# Shaping a minibinder for a molybdopterin synthase subunit

The target was the catalytic subunit of molybdopterin synthase from Planctomycetota, or possibly one domain of it. Its binding site combined an exposed strand edge, a neighbouring helix bearing both nonpolar and charged side chains, and flanking loops.

Target sequence: MNINVQIIDGPLPREPIALLAGGAGAVVDFEGIVRPDEGGRGIEGLHYQTYDPMAKMSLRKLAEQACERFGLISLSVEHSRGHVPTGQCSFRLRIAAAHRKEALAAMDWFIDVMKRDVPIWKQPVFTDQAETTTR

Starting 77-residue minibinder: QDFKSETFDDGEISKEELEELAEILEQFFKKNDDDDQRFIAIFKPGDDDDDDDESVVLLKFEFDNGKLKAYVERLKN

Predicted starting complex, target first:
Amino acid sequence: MNINVQIIDGPLPREPIALLAGGAGAVVDFEGIVRPDEGGRGIEGLHYQTYDPMAKMSLRKLAEQACERFGLISLSVEHSRGHVPTGQCSFRLRIAAAHRKEALAAMDWFIDVMKRDVPIWKQPVFTDQAETTTR
Amino acid sequence: QDFKSETFDDGEISKEELEELAEILEQFFKKNDDDDQRFIAIFKPGDDDDDDDESVVLLKFEFDNGKLKAYVERLKN
């Protein structure tokens, strides 16, 4: 059982698509990407605040629970801290399992519980162009 | 609107199975739609565990601005 948990300052770097290895019959790779608007208003990015070290410890505990509950081969989760510009990746979850059904179920479960229990918050950074430059 | 699946072999995964998977993923993406989303799955097709068959299915889904885009590719080695 291979677990990787990282909280990284700024956007997550691009990563190549994982290949099947180590007895895996399926790999799923999920990414959250910062949208260019919030409620119809333009944003330049999101600011993520983490309660450290609790956020990383909570992600680790959750990753361990997922691997045990679903019988996973590996789980890697990475989450941004601080400013993430629009179009950049702020969250990456990669799961390897013997079969696709286990990997998909684990992904769904992990994201649901993470959103409920892990102390990470986000705040939009709105563009100043929401106010016109009329003087 | 144009589907170009020239190399797709439906013996390992049917169009019905792909459509069911896409429906499940669409519901998942809709409940998690506070961000744009990218999803990639790579898996061995079929219910056989034949180790000398190196073909795999790549599923790529993008949920962007409330719209699901799906791409399916069979990779040959």
């Amino acid at each position: 059982m291979n677990i990787n948990v990282q909280i990284i300052d700024g956007p997550l770097p691009r990563e190549p698509i994982a290949l099947l290895a180590g007895g895996a019959g399926a790999v799923v790779d999920f990414e959250g990407i910062v949208r260019p608007d919030e409620g119809g208003r333009g944003i330049e990015g999101l600011h993520y605040q983490t309660y450290d070290p609790m956020a990383k410890m909570s992600l680790r505990k959750l990753a361990e629970q997922a691997c045990e509950r679903f019988g996973l081969i590996s789980l890697s989760v990475e989450h941004s801290r601080g400013h993430v510009p629009t179009g950049q990746c702020s969250f990456r979850l990669r799961i390897a399992a013997a079969h696709r059904k286990e990997a998909l179920a684990a992904m769904d479960w992990f994201i649901d519980v993470m959103k409920r229990d892990v102390p990470i918050w986000k705040q939009p950074v709105f563009t100043d162009q929401a106010e016109t430059t009329t003087r | 609107q144009d589907f170009k699946s020239e190399t797709f072999d439906d013996g390992e995964i049917s169009k019905e199975e792909l459509e069911e998977l896409a429906e499940i993923l669409e519901q998942f993406f809709k409940k998690n739609d506070d961000d744009d989303q990218r999803f990639i799955a790579i898996f061995k097709p079929g219910d056989d565990d034949d180790d000398d068959d190196e073909s795999v299915v790549l599923l790529k889904f993008e949920f962007d601005n409330g719209k699901l885009k799906a791409y399916v590719e069979r990779l040959k080695n």

All structures and binding outcomes here were computed, not measured.

In the starting model, the binder's first strand paired with the target backbone from Gly25 to Ile33. Its first helix lay against target Phe30 and the target helix, and an acidic connecting loop met target Arg35, Lys115 and Lys122. Each mutant was made from the incumbent, meaning the best binder design so far, and compared with it.

## The paired strand and the helix beside it

Owing to Ile40Thr, the complex was predicted to strengthen, and this mutant became the incumbent. Like isoleucine, threonine packed against target Ile17 and kept the backbone hydrogen bond to target Asp29. It retained the branched shape that suits a strand while adding polarity. Nearby, binder Arg38 lost both an unfavorable approach to target Arg14 and a salt bridge to target Glu31, leaving the source of the gain uncertain.

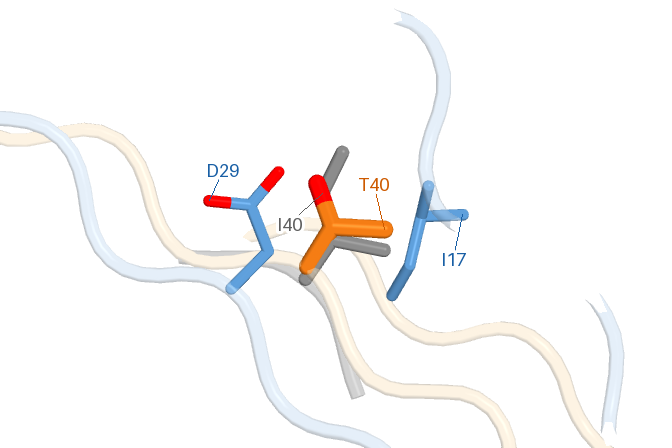
Ile40Thr beside target Ile17 and Asp29, with the old side chain gray, the new one orange and target residues blue. The close-ups each come from a single predicted structure, whose polar contacts are dashed; the text counts only contacts that most of the models share.

Had Phe3Trp + Phe28Met + Lys30Glu been adopted, it would have displaced a far better predicted binder, so the incumbent stayed. On the binder helix, Met28 still met target Phe30, Met107 and Asp108 but lost the aromatic ring's contact with Ile111. Binder Asp33 lost a salt bridge to target Arg35, while binder Arg38 regained its earlier charged neighbours. Binder positions 3 and 30 made no lasting target contact before or after, and no single mutation could be blamed.

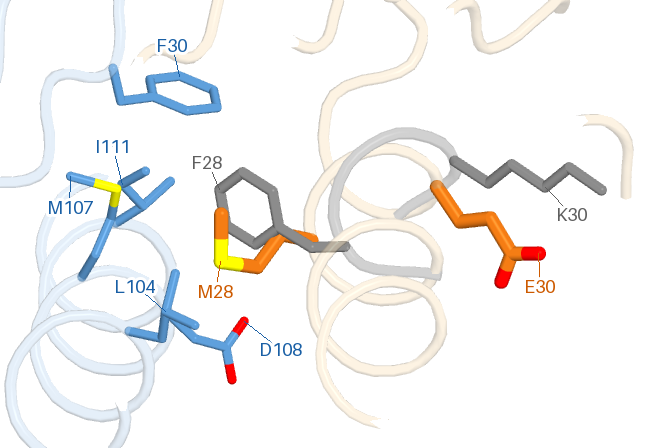
Phe28Met + Lys30Glu with target Phe30, Leu104, Met107, Asp108 and Ile111.

Gly11Val made predicted binding weaker and was dropped. Neither residue at this loop position engaged the target, although binder Arg38 again approached the like-charged target Arg14. Glycine permits backbone angles that valine resists, so strain in the loop was one possible cause.

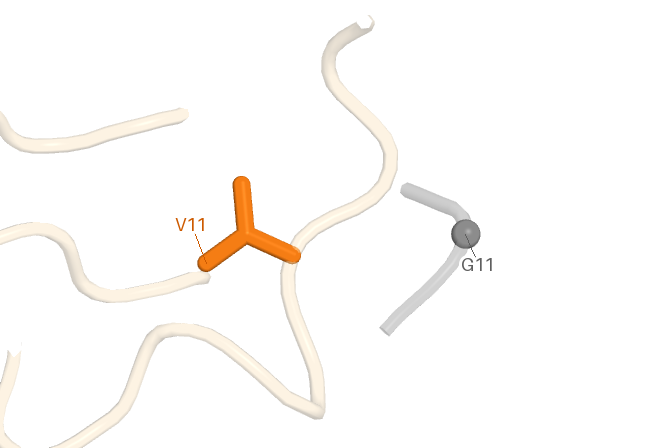
Gly11Val, with the old binder laid onto the new pose and no target residue near enough to draw.

For Phe28Val + Asp35Val + Phe43Trp, the computed result was far weaker binding, and the incumbent held. The small Val28 no longer reached target Met107 or Ile111. In the connecting loop, Val35 touched target Gly32 but gave up a salt bridge to target Lys122 and a backbone hydrogen bond with target Arg35. On the strand, Trp43 added target Leu104 to its contacts with Ala26 and Arg100. The losses may have outweighed the new packing, but the mutations' effects could not be separated.

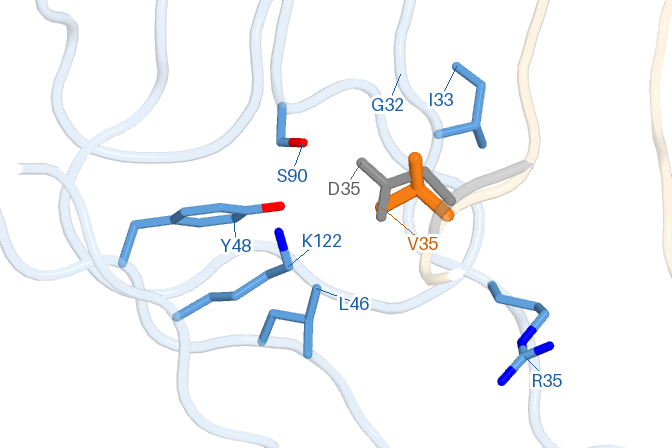
Asp35Val among target residues including Gly32, Ile33, Arg35 and Lys122.

## Around target Arg100 and Leu20

What Ile24Arg did to predicted binding was improve it, and the mutation was carried forward. Neither side chain at this helix position made steady contact with the target, but binder Pro45 gained a backbone hydrogen bond with target Arg100. The benefit was presumably indirect, perhaps a change in how the binder sat.

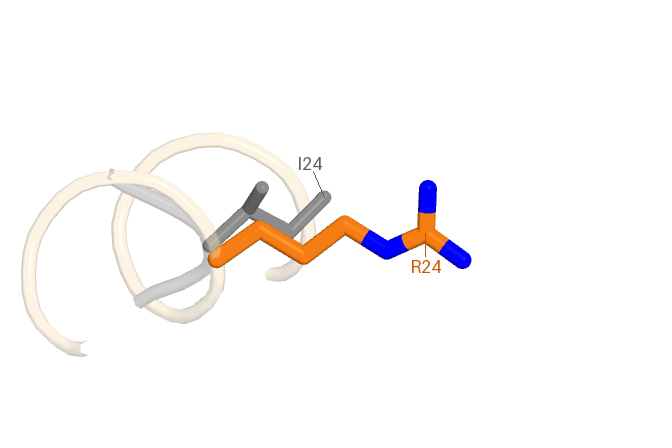
Ile24Arg, with no target residue within drawing range.

The Lys44Asp mutant was predicted to bind far worse and was discarded. Just past the first strand, lysine had rested against target Leu20 and Gly25 and made a backbone hydrogen bond with target Arg100. Aspartate kept only the backbone pairing with Gly25. A negative charge held so close to the backbone may have suited this partly nonpolar spot poorly.

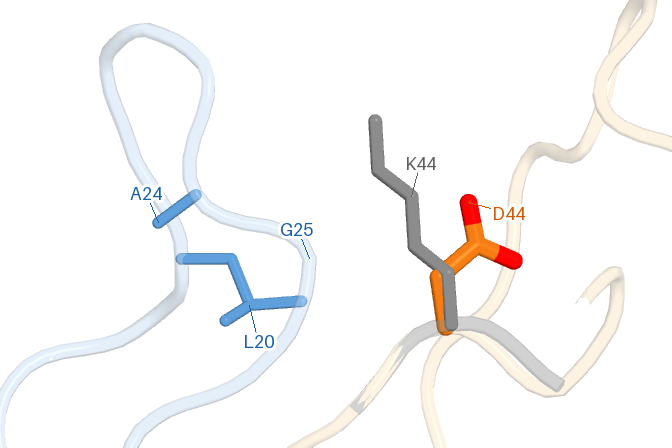
Lys44Asp beside target Leu20, Ala24 and Gly25.

With Leu25Tyr + Asn32Asp + Ile42Gln, the modelled complex weakened greatly, and the incumbent remained. No reliable pose emerged, so only the old contacts offered clues. Binder Leu25 had grazed target Leu104 and Met107, binder Asn32 had hydrogen-bonded to target Lys115, and binder Ile42 had packed against target Ile17 and Leu20 while pairing with target Val27. Added bulk or charge on the helix, or a polar amide facing that greasy patch, could each have contributed.

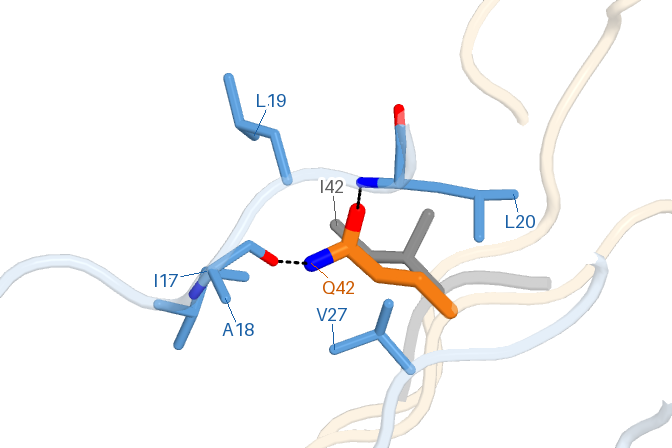
Ile42Gln with target Ile17, Ala18, Leu19, Leu20 and Val27.

## The nonpolar centre and the acidic loop

Adopting Leu25Val + Asp35Gln + Phe39Leu was predicted to give a better binder than the incumbent, and all three mutations were kept. Val25 lost leucine's marginal contact with the target helix, while Leu39 on the strand met the same target residues as phenylalanine had: Val28, Leu104 and Met107. In the loop, Gln35 traded the salt bridge to target Lys122 for packing against target Gly32 and, unlike the earlier valine, preserved the backbone hydrogen bond with target Arg35. Neither that salt bridge nor the aromatic ring appeared essential, though the credit belonged to the set as a whole.

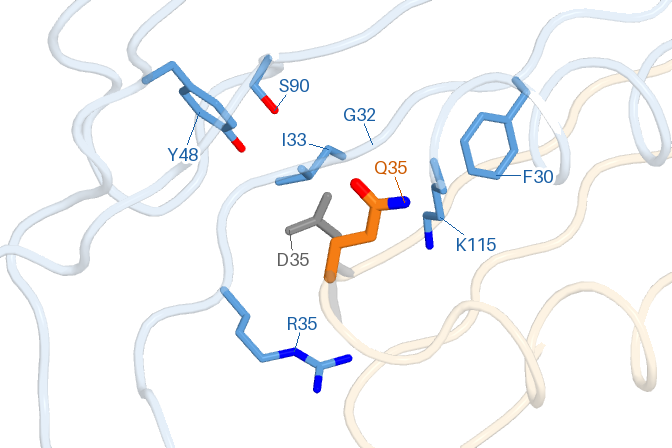
Asp35Gln among target residues including Phe30, Gly32, Ile33 and Arg35.

Asp33Arg made modelled binding weaker and was not kept. The loop aspartate had held target Arg35 through a salt bridge and a backbone hydrogen bond, whereas arginine hardly reached it. Binder Gln35 also lost its bond to that residue, and binder Arg38 came away from target Ile33. Placing a positive charge opposite another probably unsettled the loop.

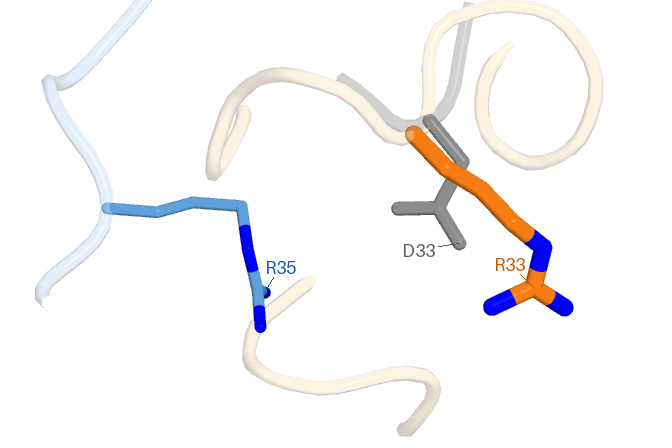
Asp33Arg next to target Arg35.

Computed binding for Phe28Met alone was essentially unaltered, so Phe28 stayed. Methionine kept the contact with target Asp108 and exchanged target Phe30 and Ile111 for Met107, suggesting that a long nonpolar chain could stand in for the ring. The earlier large loss involving Met28 therefore probably arose from its companion mutations or their combination, although the incumbent had changed since then.

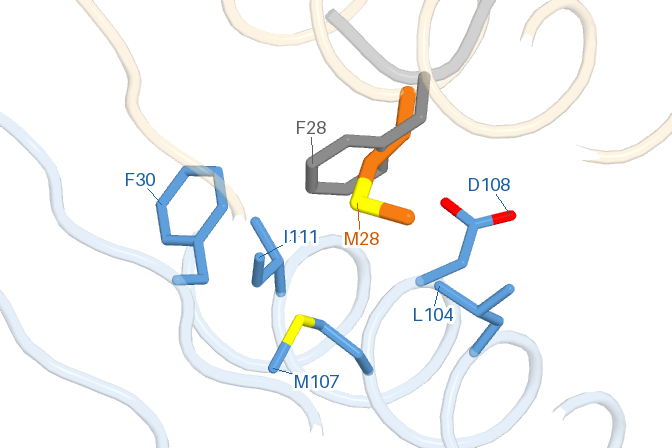
Phe28Met with target Phe30, Leu104, Met107, Asp108 and Ile111.

## The long loop and the second strand

Relative to the incumbent, Asp47Glu did essentially nothing to predicted binding and was left out. It lengthened an acidic side chain in the loop after the first strand, where neither version held on to the target.

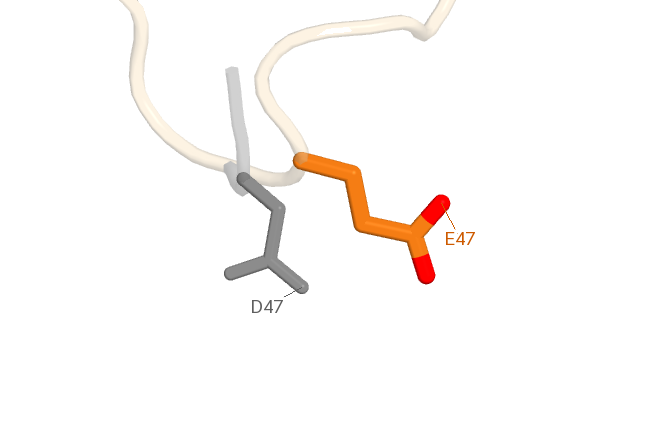
Asp47Glu, with no target residue close enough to show.

The Glu54Leu mutant was expected to bind about as well as the incumbent, which stayed. This loop position lacked steady target contact whether charged or nonpolar. Binder Lys44 picked up packing against target Gly25 without evident benefit.

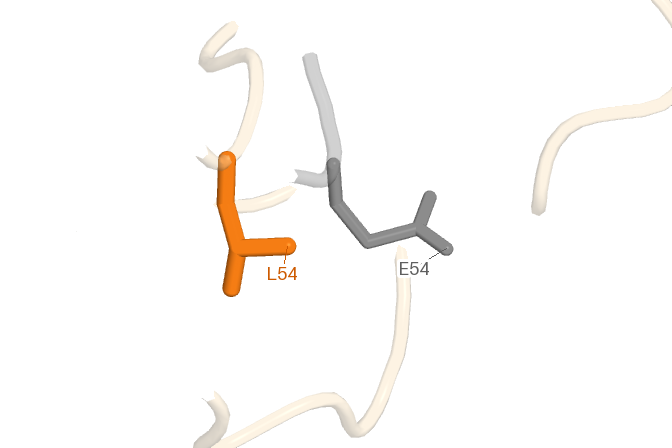
Glu54Leu, too far from the target for any of its residues to be drawn.

With Val56Pro, the modelled complex held together much as before, and valine was retained. Both residues touched target Leu20 from the second strand. Proline often disrupts strands because it lacks a backbone amide hydrogen, but this position seemed to tolerate it.

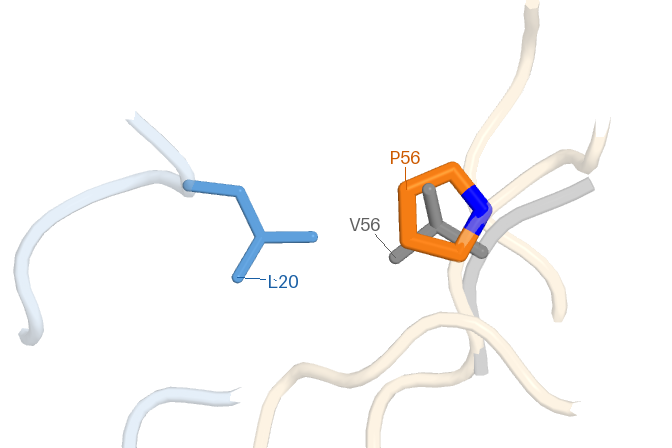
Val56Pro beside target Leu20.

Had Val56Phe gone ahead, it would have roughly matched the incumbent's predicted binding, so it too was passed over. The ring took up valine's contact with target Leu20, while binder Lys44 shifted its packing from target Leu20 to Gly25. Together with the proline result, this suggested that several nonpolar shapes served equally well.

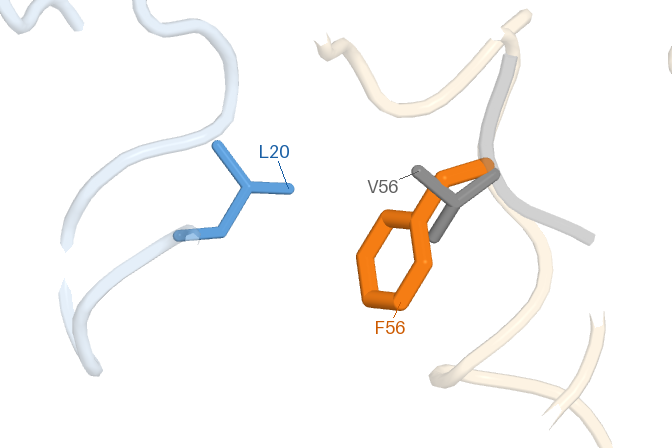
Val56Phe beside target Leu20.

Asp52Pro made no appreciable difference to predicted binding and was not adopted. It removed a charge and restricted the backbone at a loop position that had no persistent target contact in either form.

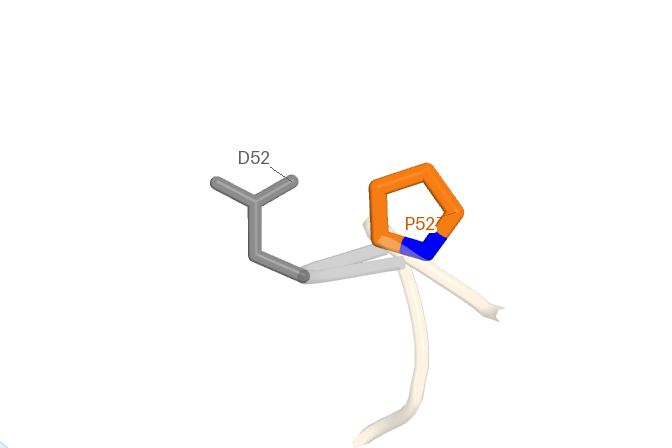
Asp52Pro, with no target residue near enough to appear.

For Lys44Asn, computed binding was about unchanged, and lysine stayed. Asparagine lost the packing against target Leu20, kept the pairing with target Gly25 and gained a backbone hydrogen bond with target Arg100. Aspartate had also lost Leu20, so its penalty more plausibly came from its negative charge or the missing Arg100 bond than from a shorter side chain.

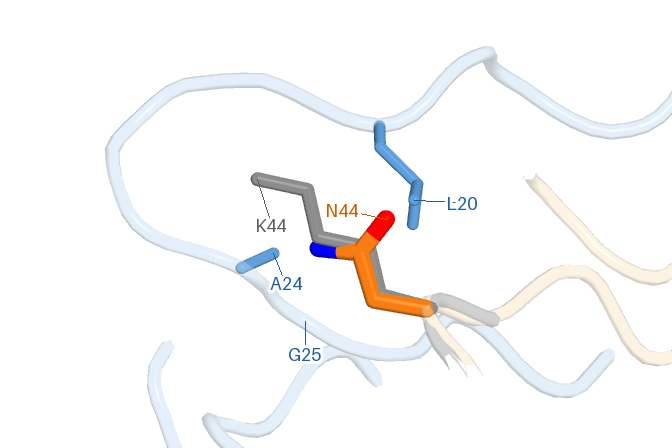
Lys44Asn beside target Leu20, Ala24 and Gly25.

## The interface as a whole

The best design carried Ile24Arg + Leu25Val + Asp35Gln + Phe39Leu + Ile40Thr. It was predicted to bind far better than the starting design, and its interface was modelled with confidence.

Final sequence: QDFKSETFDDGEISKEELEELAERVEQFFKKNDDQDQRLTAIFKPGDDDDDDDESVVLLKFEFDNGKLKAYVERLKN

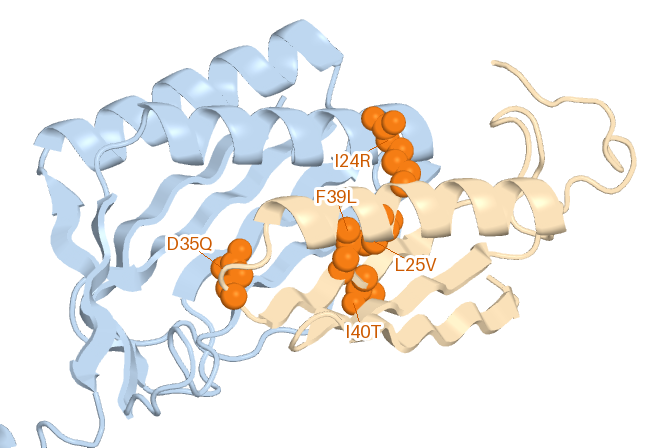
The whole final complex, with the target pale blue, the binder pale orange and side chains that differ from the start as orange spheres.

The predictions favored a binder that paired its backbone with the target's strand edge through positions 36, 38, 40, 42 and 44, with threonine preferred to isoleucine at 40. Nonpolar side chains flanked that pairing: binder Leu39 against target Val28, Leu104 and Met107, binder Ile42 against target Ile17 and Leu20, and binder Phe43 against target Ala26 and Arg100. Binder position 28 accepted phenylalanine or methionine, and 56 accepted valine, proline or phenylalanine.

Around this centre, the favored design matched the target's charges. Binder Asp33 and Asp36 met target Arg35, binder Asp34 met target Lys115 and Lys122, binder Lys31 met target Asp108 and Asp112, and binder Glu17 met target Arg100. Neutral glutamine served at binder position 35, and arginine helped at 24 without steady contact.

The predictions argued against a positive charge at binder position 33, a negative charge at 44 and valine in place of Gly11. A small residue at 28, valine at 35 and a polar residue at 42 were also suspect, though each was seen only alongside other mutations.